User: Which surface of FliT, a flagellar protein from Chitinibacter, does this 79-residue minibinder cover?

Target: MAVFEQTIAAHCALQQQLEYTLTLARTEQWDELHERVPALVAQMQSLPVALGGLNPAQQQQLAVCIQRTDELIQALQPVLQNWQTELARLLSNLNTEQKVHNAYQVRF

Starting binder: METLKELRKELRKLLKNVDPEAPIDQLENLEYKFASFDNLREIHKEYEYYKDIITNPGYSAEAKEEAYKELRKLRRKVQ

Computed backbone of the complex, before any changes:
Amino acid sequence: MAVFEQTIAAHCALQQQLEYTLTLARTEQWDELHERVPALVAQMQSLPVALGGLNPAQQQQLAVCIQRTDELIQALQPVLQNWQTELARLLSNLNTEQKVHNAYQVRF
Amino acid sequence: METLKELRKELRKLLKNVDPEAPIDQLENLEYKFASFDNLREIHKEYEYYKDIITNPGYSAEAKEEAYKELRKLRRKVQ
Repeated sequence: MAVFEQTIAAHCALQQQLEYTLTLARTEQWDELHERVPALVAQMQSLPVALGGLNPAQQQQLAVCIQRTDELIQALQPVLQNWQTELARLLSNLNTEQKVHNAYQVRF
Repeated sequence: METLKELRKELRKLLKNVDPEAPIDQLENLEYKFASFDNLREIHKEYEYYKDIITNPGYSAEAKEEAYKELRKLRRKVQ
């Protein structure tokens, strides 16, 4: 049915964009990732939600597709966690850095 | 990040309605307890701004002292 095929196609397109977004995150291209978020959100919000009239084979195909989309969204969480952790690490030694900087400032 | 959390919630409802026998992740709490992509990007940009002040000999001791104060505030946001 046209609605079923449209729904599958929309999930496949979203999955391709999520896979690219994960690549940007894993290669630390945060500015490009940020620029893409509004389009990604719009794409997710446009997903067809009406699921009437599906036979069991169509239901199974769509369920696998939805589950894969969900798995890709879940994969973003550890990447954000790693980014947050790295920022925390970079910020962790401020008092020591300030004392060392003050002690050596005149020598420059 | 609220949007990613909301989308996941809707996808799980769709999954359950489409195939009640499909695995549903009942244990995953996807609340990001930290900032969204936008928030992390802003924090990172502020870090780079103040770090440049600290490492640049053209800034005064007073400016660098103030930059350290701002970096400590930023550290609290990330924790």

Expert: It covers a largely helical surface, where the target's nonpolar Leu33, Val37, Ile66, Leu80, Trp83 and Leu91 lie among polar and charged residues. All structures and outcomes here come from comparing computed models of the interface, not from measurement. Each step makes substitutions in the template, meaning the best design so far.

User: Does leucine in place of Lys51, with glutamate in place of Leu71, reduce the binder's hold on the target?

Expert: Yes, the predicted hold is reduced. In the template, Lys51 forms a salt bridge with target Glu97, and Leu71 rests against target Leu91 and Leu94. The variant cannot be placed reliably, but losing a charge pair and putting a carboxylate beside leucines could both hurt.

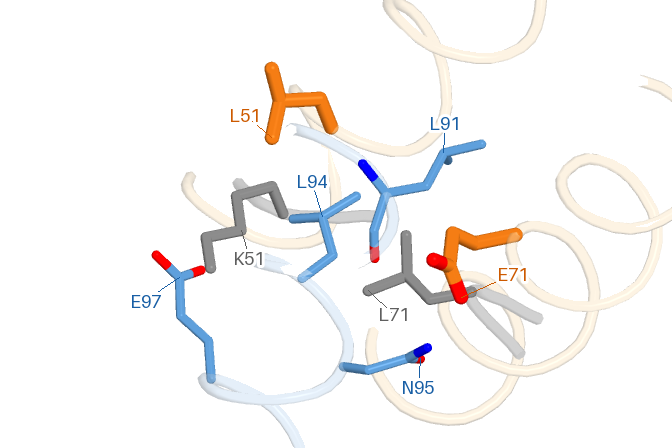
Leucine in place of Lys51 and glutamate in place of Leu71, old side chains gray and new ones orange, with target Leu91, Leu94 and Glu97 in blue. In every panel, a dashed line is a polar contact in that particular model; the text counts only contacts that most of the models share.

User: What happens to affinity with arginine in place of Leu14 and isoleucine in place of Ala35?

Expert: Predicted affinity rises, and both enter the template. Leu14 only grazes target Leu51, whereas Arg14 lies along target Leu47 and Val49 and hydrogen-bonds to the Leu47 backbone. Ala35 has no stable partner, while Ile35 meets target Gln84 and makes a backbone hydrogen bond there. Either substitution could account for the gain.

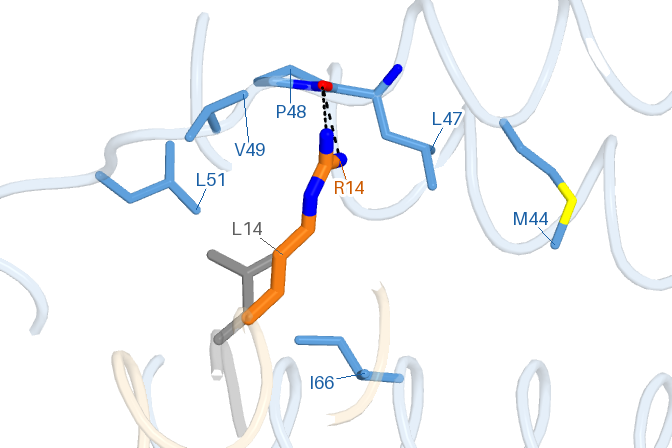
Arginine in place of Leu14, near target Leu47, Val49 and Leu51.

User: Is it true that tyrosine in place of Phe37 leaves binding unaffected?

Expert: No, predicted binding drops sharply. Phe37 sits among target Leu33, His34, Val37, Leu80 and Trp83, and the variant has no dependable bound arrangement. This mostly nonpolar pocket probably lacks the room or a partner for the added hydroxyl.

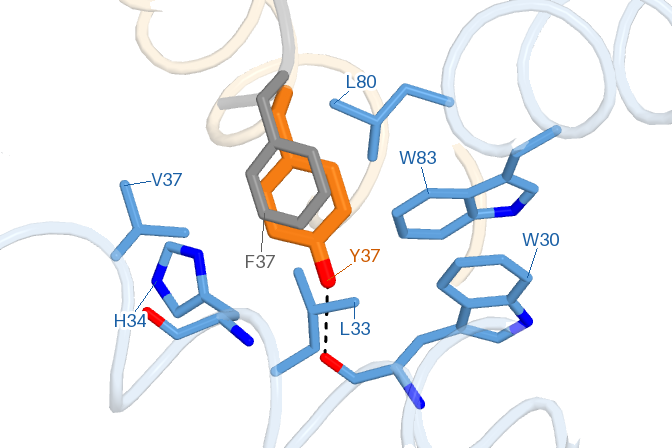
Tyrosine in place of Phe37, with target Leu33, Leu80 and Trp83.

User: Assess whether asparagine in place of Phe37, with glutamate in place of Leu40, gains or loses affinity.

Expert: It is expected to lose a great deal. The binder gives up its ring in the pocket and a leucine touching target Trp83, Gln84 and Leu87. No reliable complex emerges, plausibly because polar groups suit this greasy patch poorly.

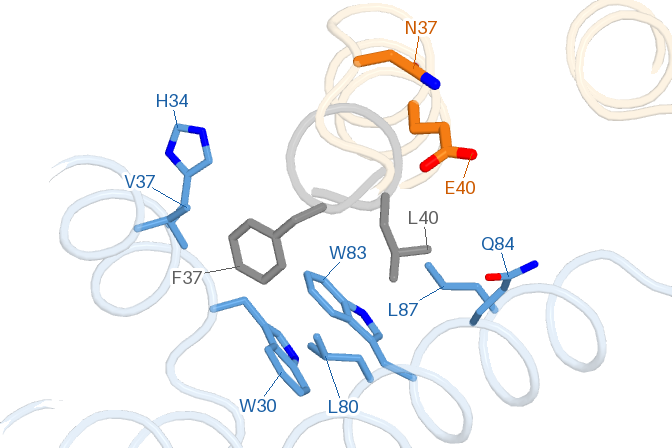
Asparagine in place of Phe37 and glutamate in place of Leu40, overlaid on the earlier design's pose, with target Leu80, Trp83 and Leu87.

User: Does leucine in place of Val18 weaken the hold?

Expert: No, the modelled hold is about the same, and the template keeps valine. Both side chains touch target Leu62 and Ala63. Leucine loses the contact with target Gln59, and binder Arg14 loses a hydrogen bond, but new polar contacts from binder Arg8 and Arg12 may compensate.

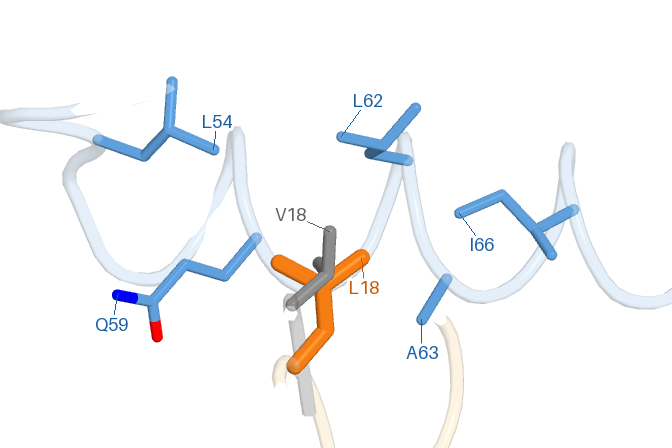
Leucine in place of Val18, beside target Gln59, Leu62 and Ala63.

User: How does affinity respond to tyrosine in place of both Arg12 and Arg41?

Expert: Computed affinity rises, and both are carried forward. Tyr41 trades a salt bridge with target Asp31 for a hydrogen bond, retains target His34 and Trp83, and adds Trp30. These aromatic neighbours may favor a ring. Position 12 has no consistent contact before or after, so Tyr41 is the likelier contributor, though it is not tested alone.

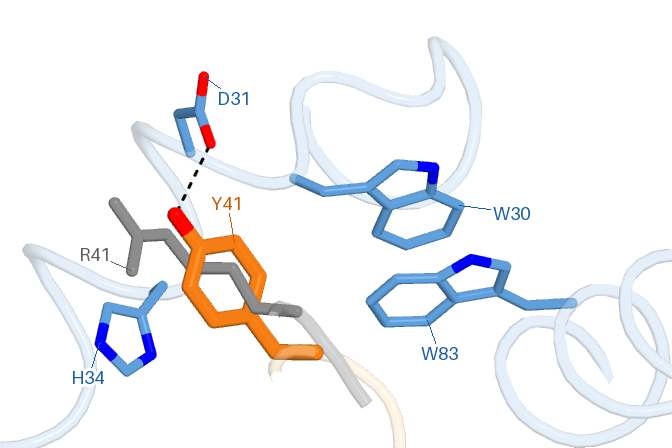
Tyrosine in place of Arg41, among target Trp30, Asp31, His34 and Trp83.

User: Is binding unaffected by glutamate in place of Arg8 and phenylalanine in place of Arg75?

Expert: No, binding is predicted to drop. Arg8 pairs with target Asp70, whereas Glu8 brings a like charge close to it, despite hydrogen-bonding to target Gln74. Phe75 keeps target Leu91 and adds Ser92. Repulsion is a plausible cause, although the two effects are not separated.

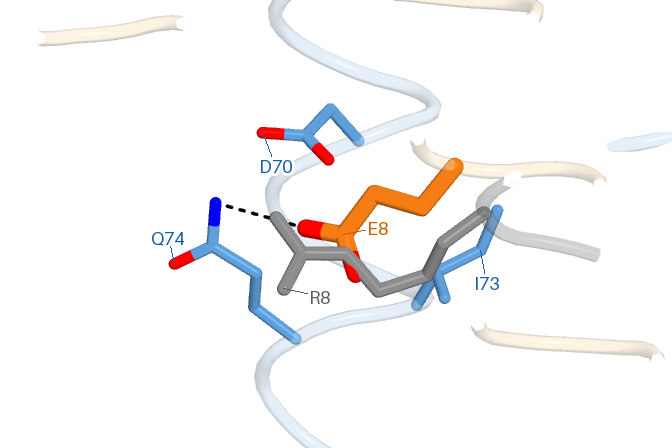
Glutamate in place of Arg8, near target Asp70, Ile73 and Gln74.

User: Is phenylalanine in place of Leu4, with methionine in place of Phe34, likely to gain or lose affinity?

Expert: A gain is predicted, and both join the template. Phe34 hardly reaches the target, while the flexible Met34 settles against target Gln77 and Leu80. Phe4 gives up those same two residues and keeps target Leu76. Binder Phe37 also picks up target Trp30, so the benefit may come from shared repacking.

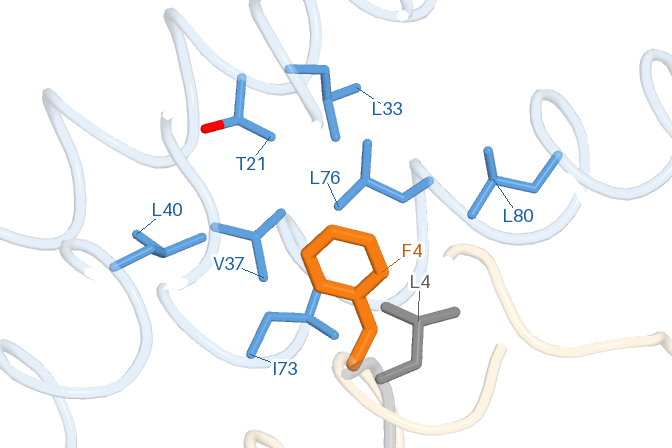
Phenylalanine in place of Leu4, with target Ile73, Leu76 and Leu80.

User: Does glutamate in place of Arg75 loosen the hold?

Expert: No, the predicted hold is essentially unchanged, so the template keeps arginine. Glu75 still touches target Leu91, adds Ser92 and hydrogen-bonds to Asn95. Losses elsewhere, including the salt bridge from binder Lys51 to target Glu97, may cancel any benefit.

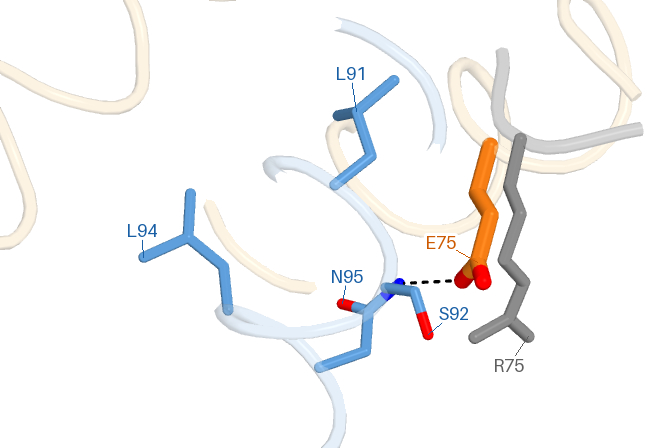
Glutamate in place of Arg75, beside target Leu91, Ser92 and Asn95.

User: What happens to affinity with phenylalanine in place of both Arg14 and Leu30?

Expert: Predicted affinity falls steeply. Phe14 lies against the target loop from Leu47 to Val49, but its ring cannot reproduce arginine's hydrogen bonds to the backbone of target Met44 and Leu47. Phe30 makes fuller contact with target Gln77 than leucine does. The lost bonds may matter most, but either ring could be responsible.

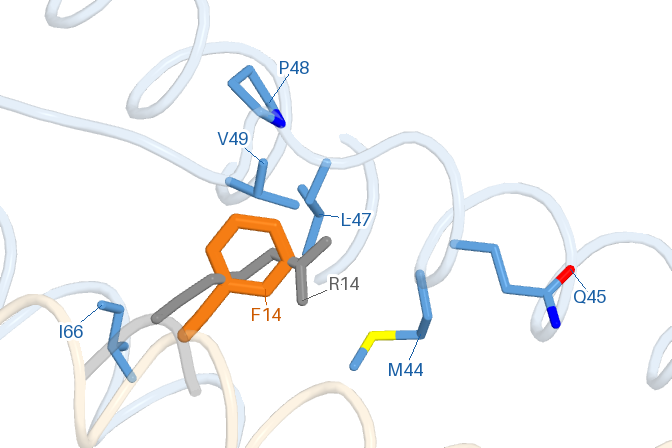
Phenylalanine in place of Arg14, near target Met44, Leu47, Pro48 and Val49.

User: Is it true that leucine in place of Phe37 and aspartate in place of Leu40 leave binding as it is?

Expert: No, computed binding drops greatly, and the binder's placement becomes uncertain. Leucine probably underfills the ring's pocket, while aspartate puts a charge where the template covers target Leu80, Trp83 and Leu87.

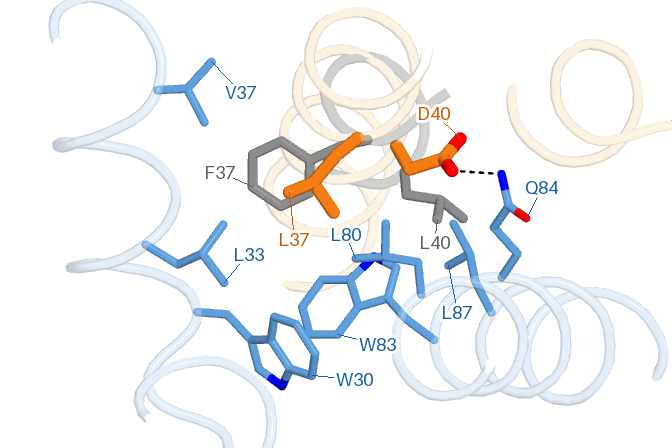
Leucine in place of Phe37 and aspartate in place of Leu40, with target Leu80, Trp83 and Leu87.

User: Assess whether glutamine in place of Leu30 gains or loses affinity.

Expert: It is expected to gain, and it becomes part of the template. Leucine only brushes target Gln77 and glutamine only brushes target Gln74, so direct contacts do not explain this. The benefit may be indirect, since binder Tyr12, Lys33 and Met34 gain contacts with target Asp70, Gln77 and Ile73, respectively.

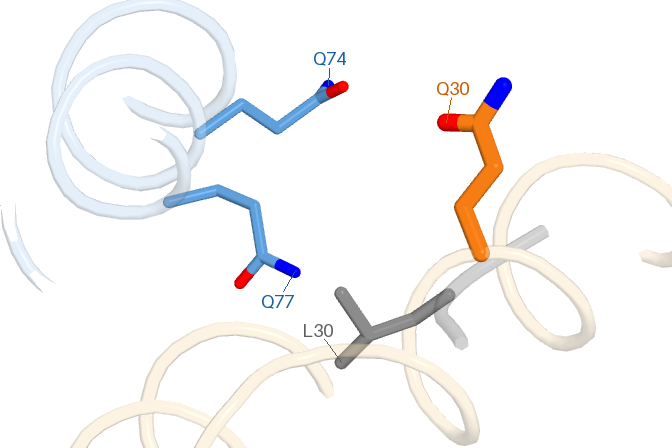
Glutamine in place of Leu30, near target Gln74 and Gln77.

User: Does tryptophan in place of Phe37, with proline in place of Arg75, reduce the hold?

Expert: Yes, the modelled hold is much reduced. Trp37 occupies the same pocket but loses target Trp30. Pro75 still touches target Leu91, yet it sits in a helix and lacks the amide hydrogen that helical bonding uses. An oversized ring, a strained helix or both could explain the loss.

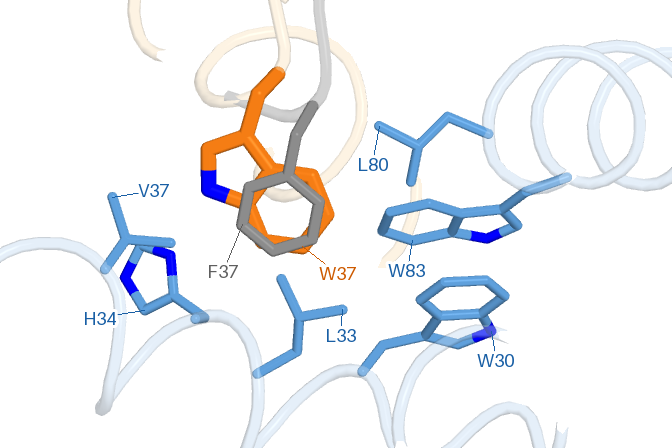
Tryptophan in place of Phe37, among target Trp30, Leu33, Leu80 and Trp83.

User: What do glutamate in place of Tyr32 and glutamate in place of Arg75 together do to affinity?

Expert: Predicted affinity rises, and the template takes both. Glu75 again adds target Ser92 and a hydrogen bond to Asn95, while neither residue at position 32 has a lasting target contact. Glu75 alone makes little difference in an earlier template, which points to Glu32 or the combination, for reasons the contacts leave unclear.

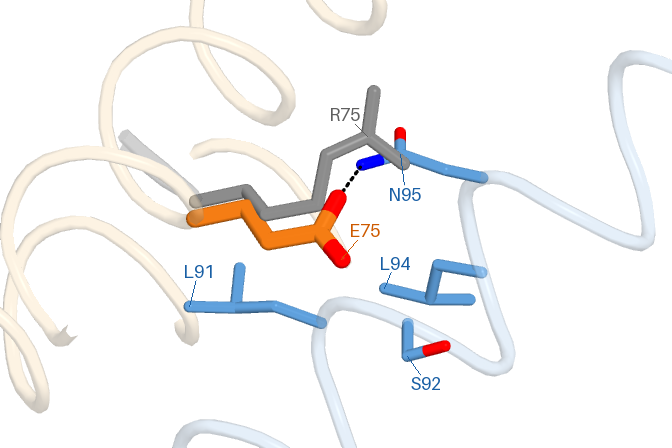
Glutamate in place of Arg75, with target Leu91, Ser92, Leu94 and Asn95.

User: Would glutamine in place of Arg8 and leucine in place of Ile35 leave binding unaffected?

Expert: No, modelled binding drops. Gln8 replaces the salt bridge to target Asp70 with a hydrogen bond. In the binder's loop, Ile35 touches target Gln77, Leu80 and Gln81, whereas Leu35 meets only Gln84. The lost charge and the reduced packing could each contribute.

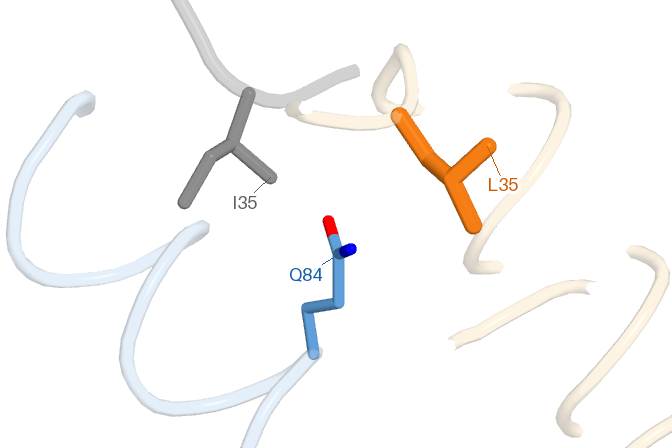
Leucine in place of Ile35 beside target Gln84, with the old binder overlaid on the new pose.

User: Is leucine in place of Phe37, with arginine in place of Glu75, likely to gain or lose affinity?

Expert: A large loss is predicted. Leu37 stays in the pocket but no longer reaches target Trp30 or His34, and Arg75 loses target Ser92 and Asn95. Since exchanging arginine and glutamate at 75 is about neutral by itself in an earlier step, the missing ring is the likelier cause.

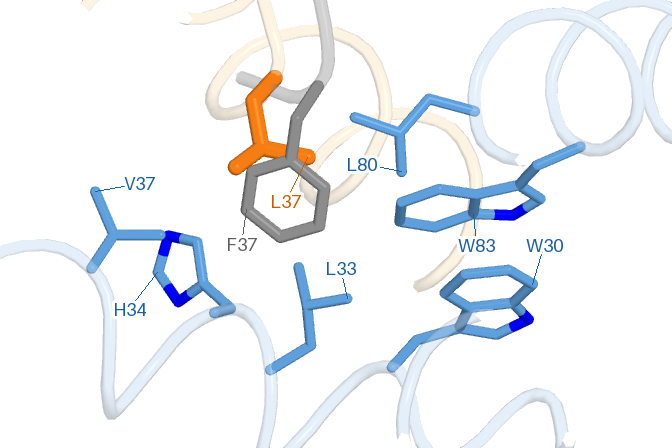
Leucine in place of Phe37, among target Trp30, His34, Leu80 and Trp83.

User: Does glycine in place of Tyr41, with phenylalanine in place of Leu74, weaken the hold?

Expert: Yes, the predicted hold is far weaker. Glycine loses target Trp30 and Asp31 and scarcely reaches His34 and Trp83, while position 74 touches target Leu91 either way. Removing the tyrosine probably uncovers the aromatic patch and may loosen the binder's helix, though a cost from Phe74 remains possible.

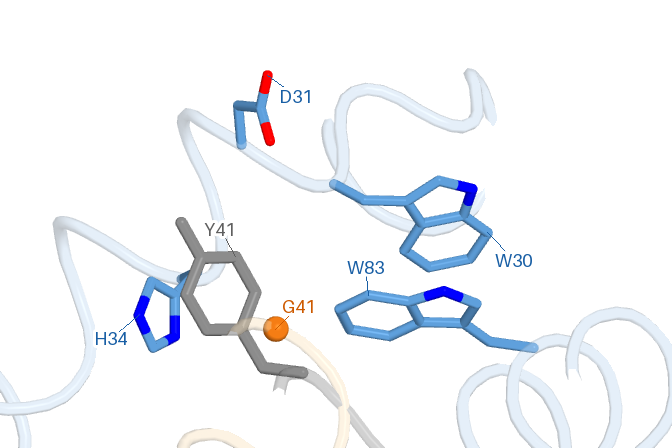
Glycine in place of Tyr41, with target Trp30, Asp31, His34 and Trp83.

User: What happens to affinity with aspartate in place of Arg8 and glycine in place of Leu27?

Expert: Computed affinity falls heavily, and the binder shifts on the target. Asp8 keeps none of arginine's contacts with target Asp70, Ile73 and Gln74, and Gly27 loses a faint contact with Asp70. Charge repulsion and a less stable second helix in the binder are both plausible causes.

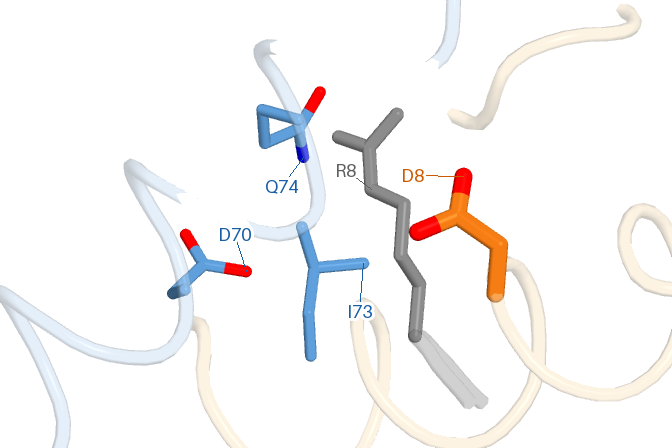
Aspartate in place of Arg8, near target Asp70, Ile73 and Gln74.

User: Which design comes out best overall?

Expert: It is the template carrying Phe4, Tyr12, Arg14, Gln30, Glu32, Met34, Ile35, Tyr41 and Glu75, which is predicted to bind far better than the start, with a confidently modelled interface.

Its sequence is: METFKELRKELYKRLKNVDPEAPIDQLENQEEKMISFDNLYEIHKEYEYYKDIITNPGYSAEAKEEAYKELRKLERKVQ

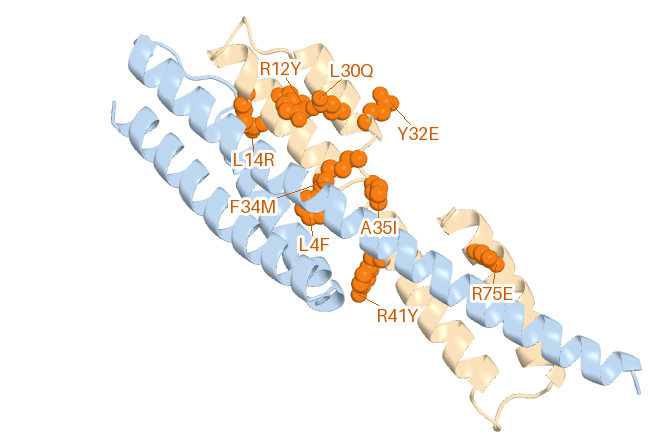
The whole final complex, with the target pale blue, the binder pale orange and side chains that differ from the start as orange spheres.

User: What does this target want from a binder?

Expert: The predictions favor an aromatic and nonpolar core on the binder's third helix, built around target Trp83. Phe37 is the clearest preference, as even tyrosine alone is very costly and every variant replacing it fares far worse. Binder Leu40 and Tyr41 complete that patch, although their support comes from paired substitutions.

On the first helix, the models favor a positive Arg8 facing target Asp70 and an Arg14 that donates hydrogen bonds to the target backbone around Leu47. Binder Phe4, Leu7, Leu11 and Leu15 supply nonpolar packing, as does Ile35 in the loop. On the fourth helix, binder Leu71 and Leu74 cover target Leu91, while position 75 accepts either charge.

The predictions argue against acids at binder positions 8, 40 and 71, and against glycine or proline within the helices, though each of these appears only alongside another substitution. They also favor Gln30 and possibly Glu32, polar residues that make little or no contact with the target.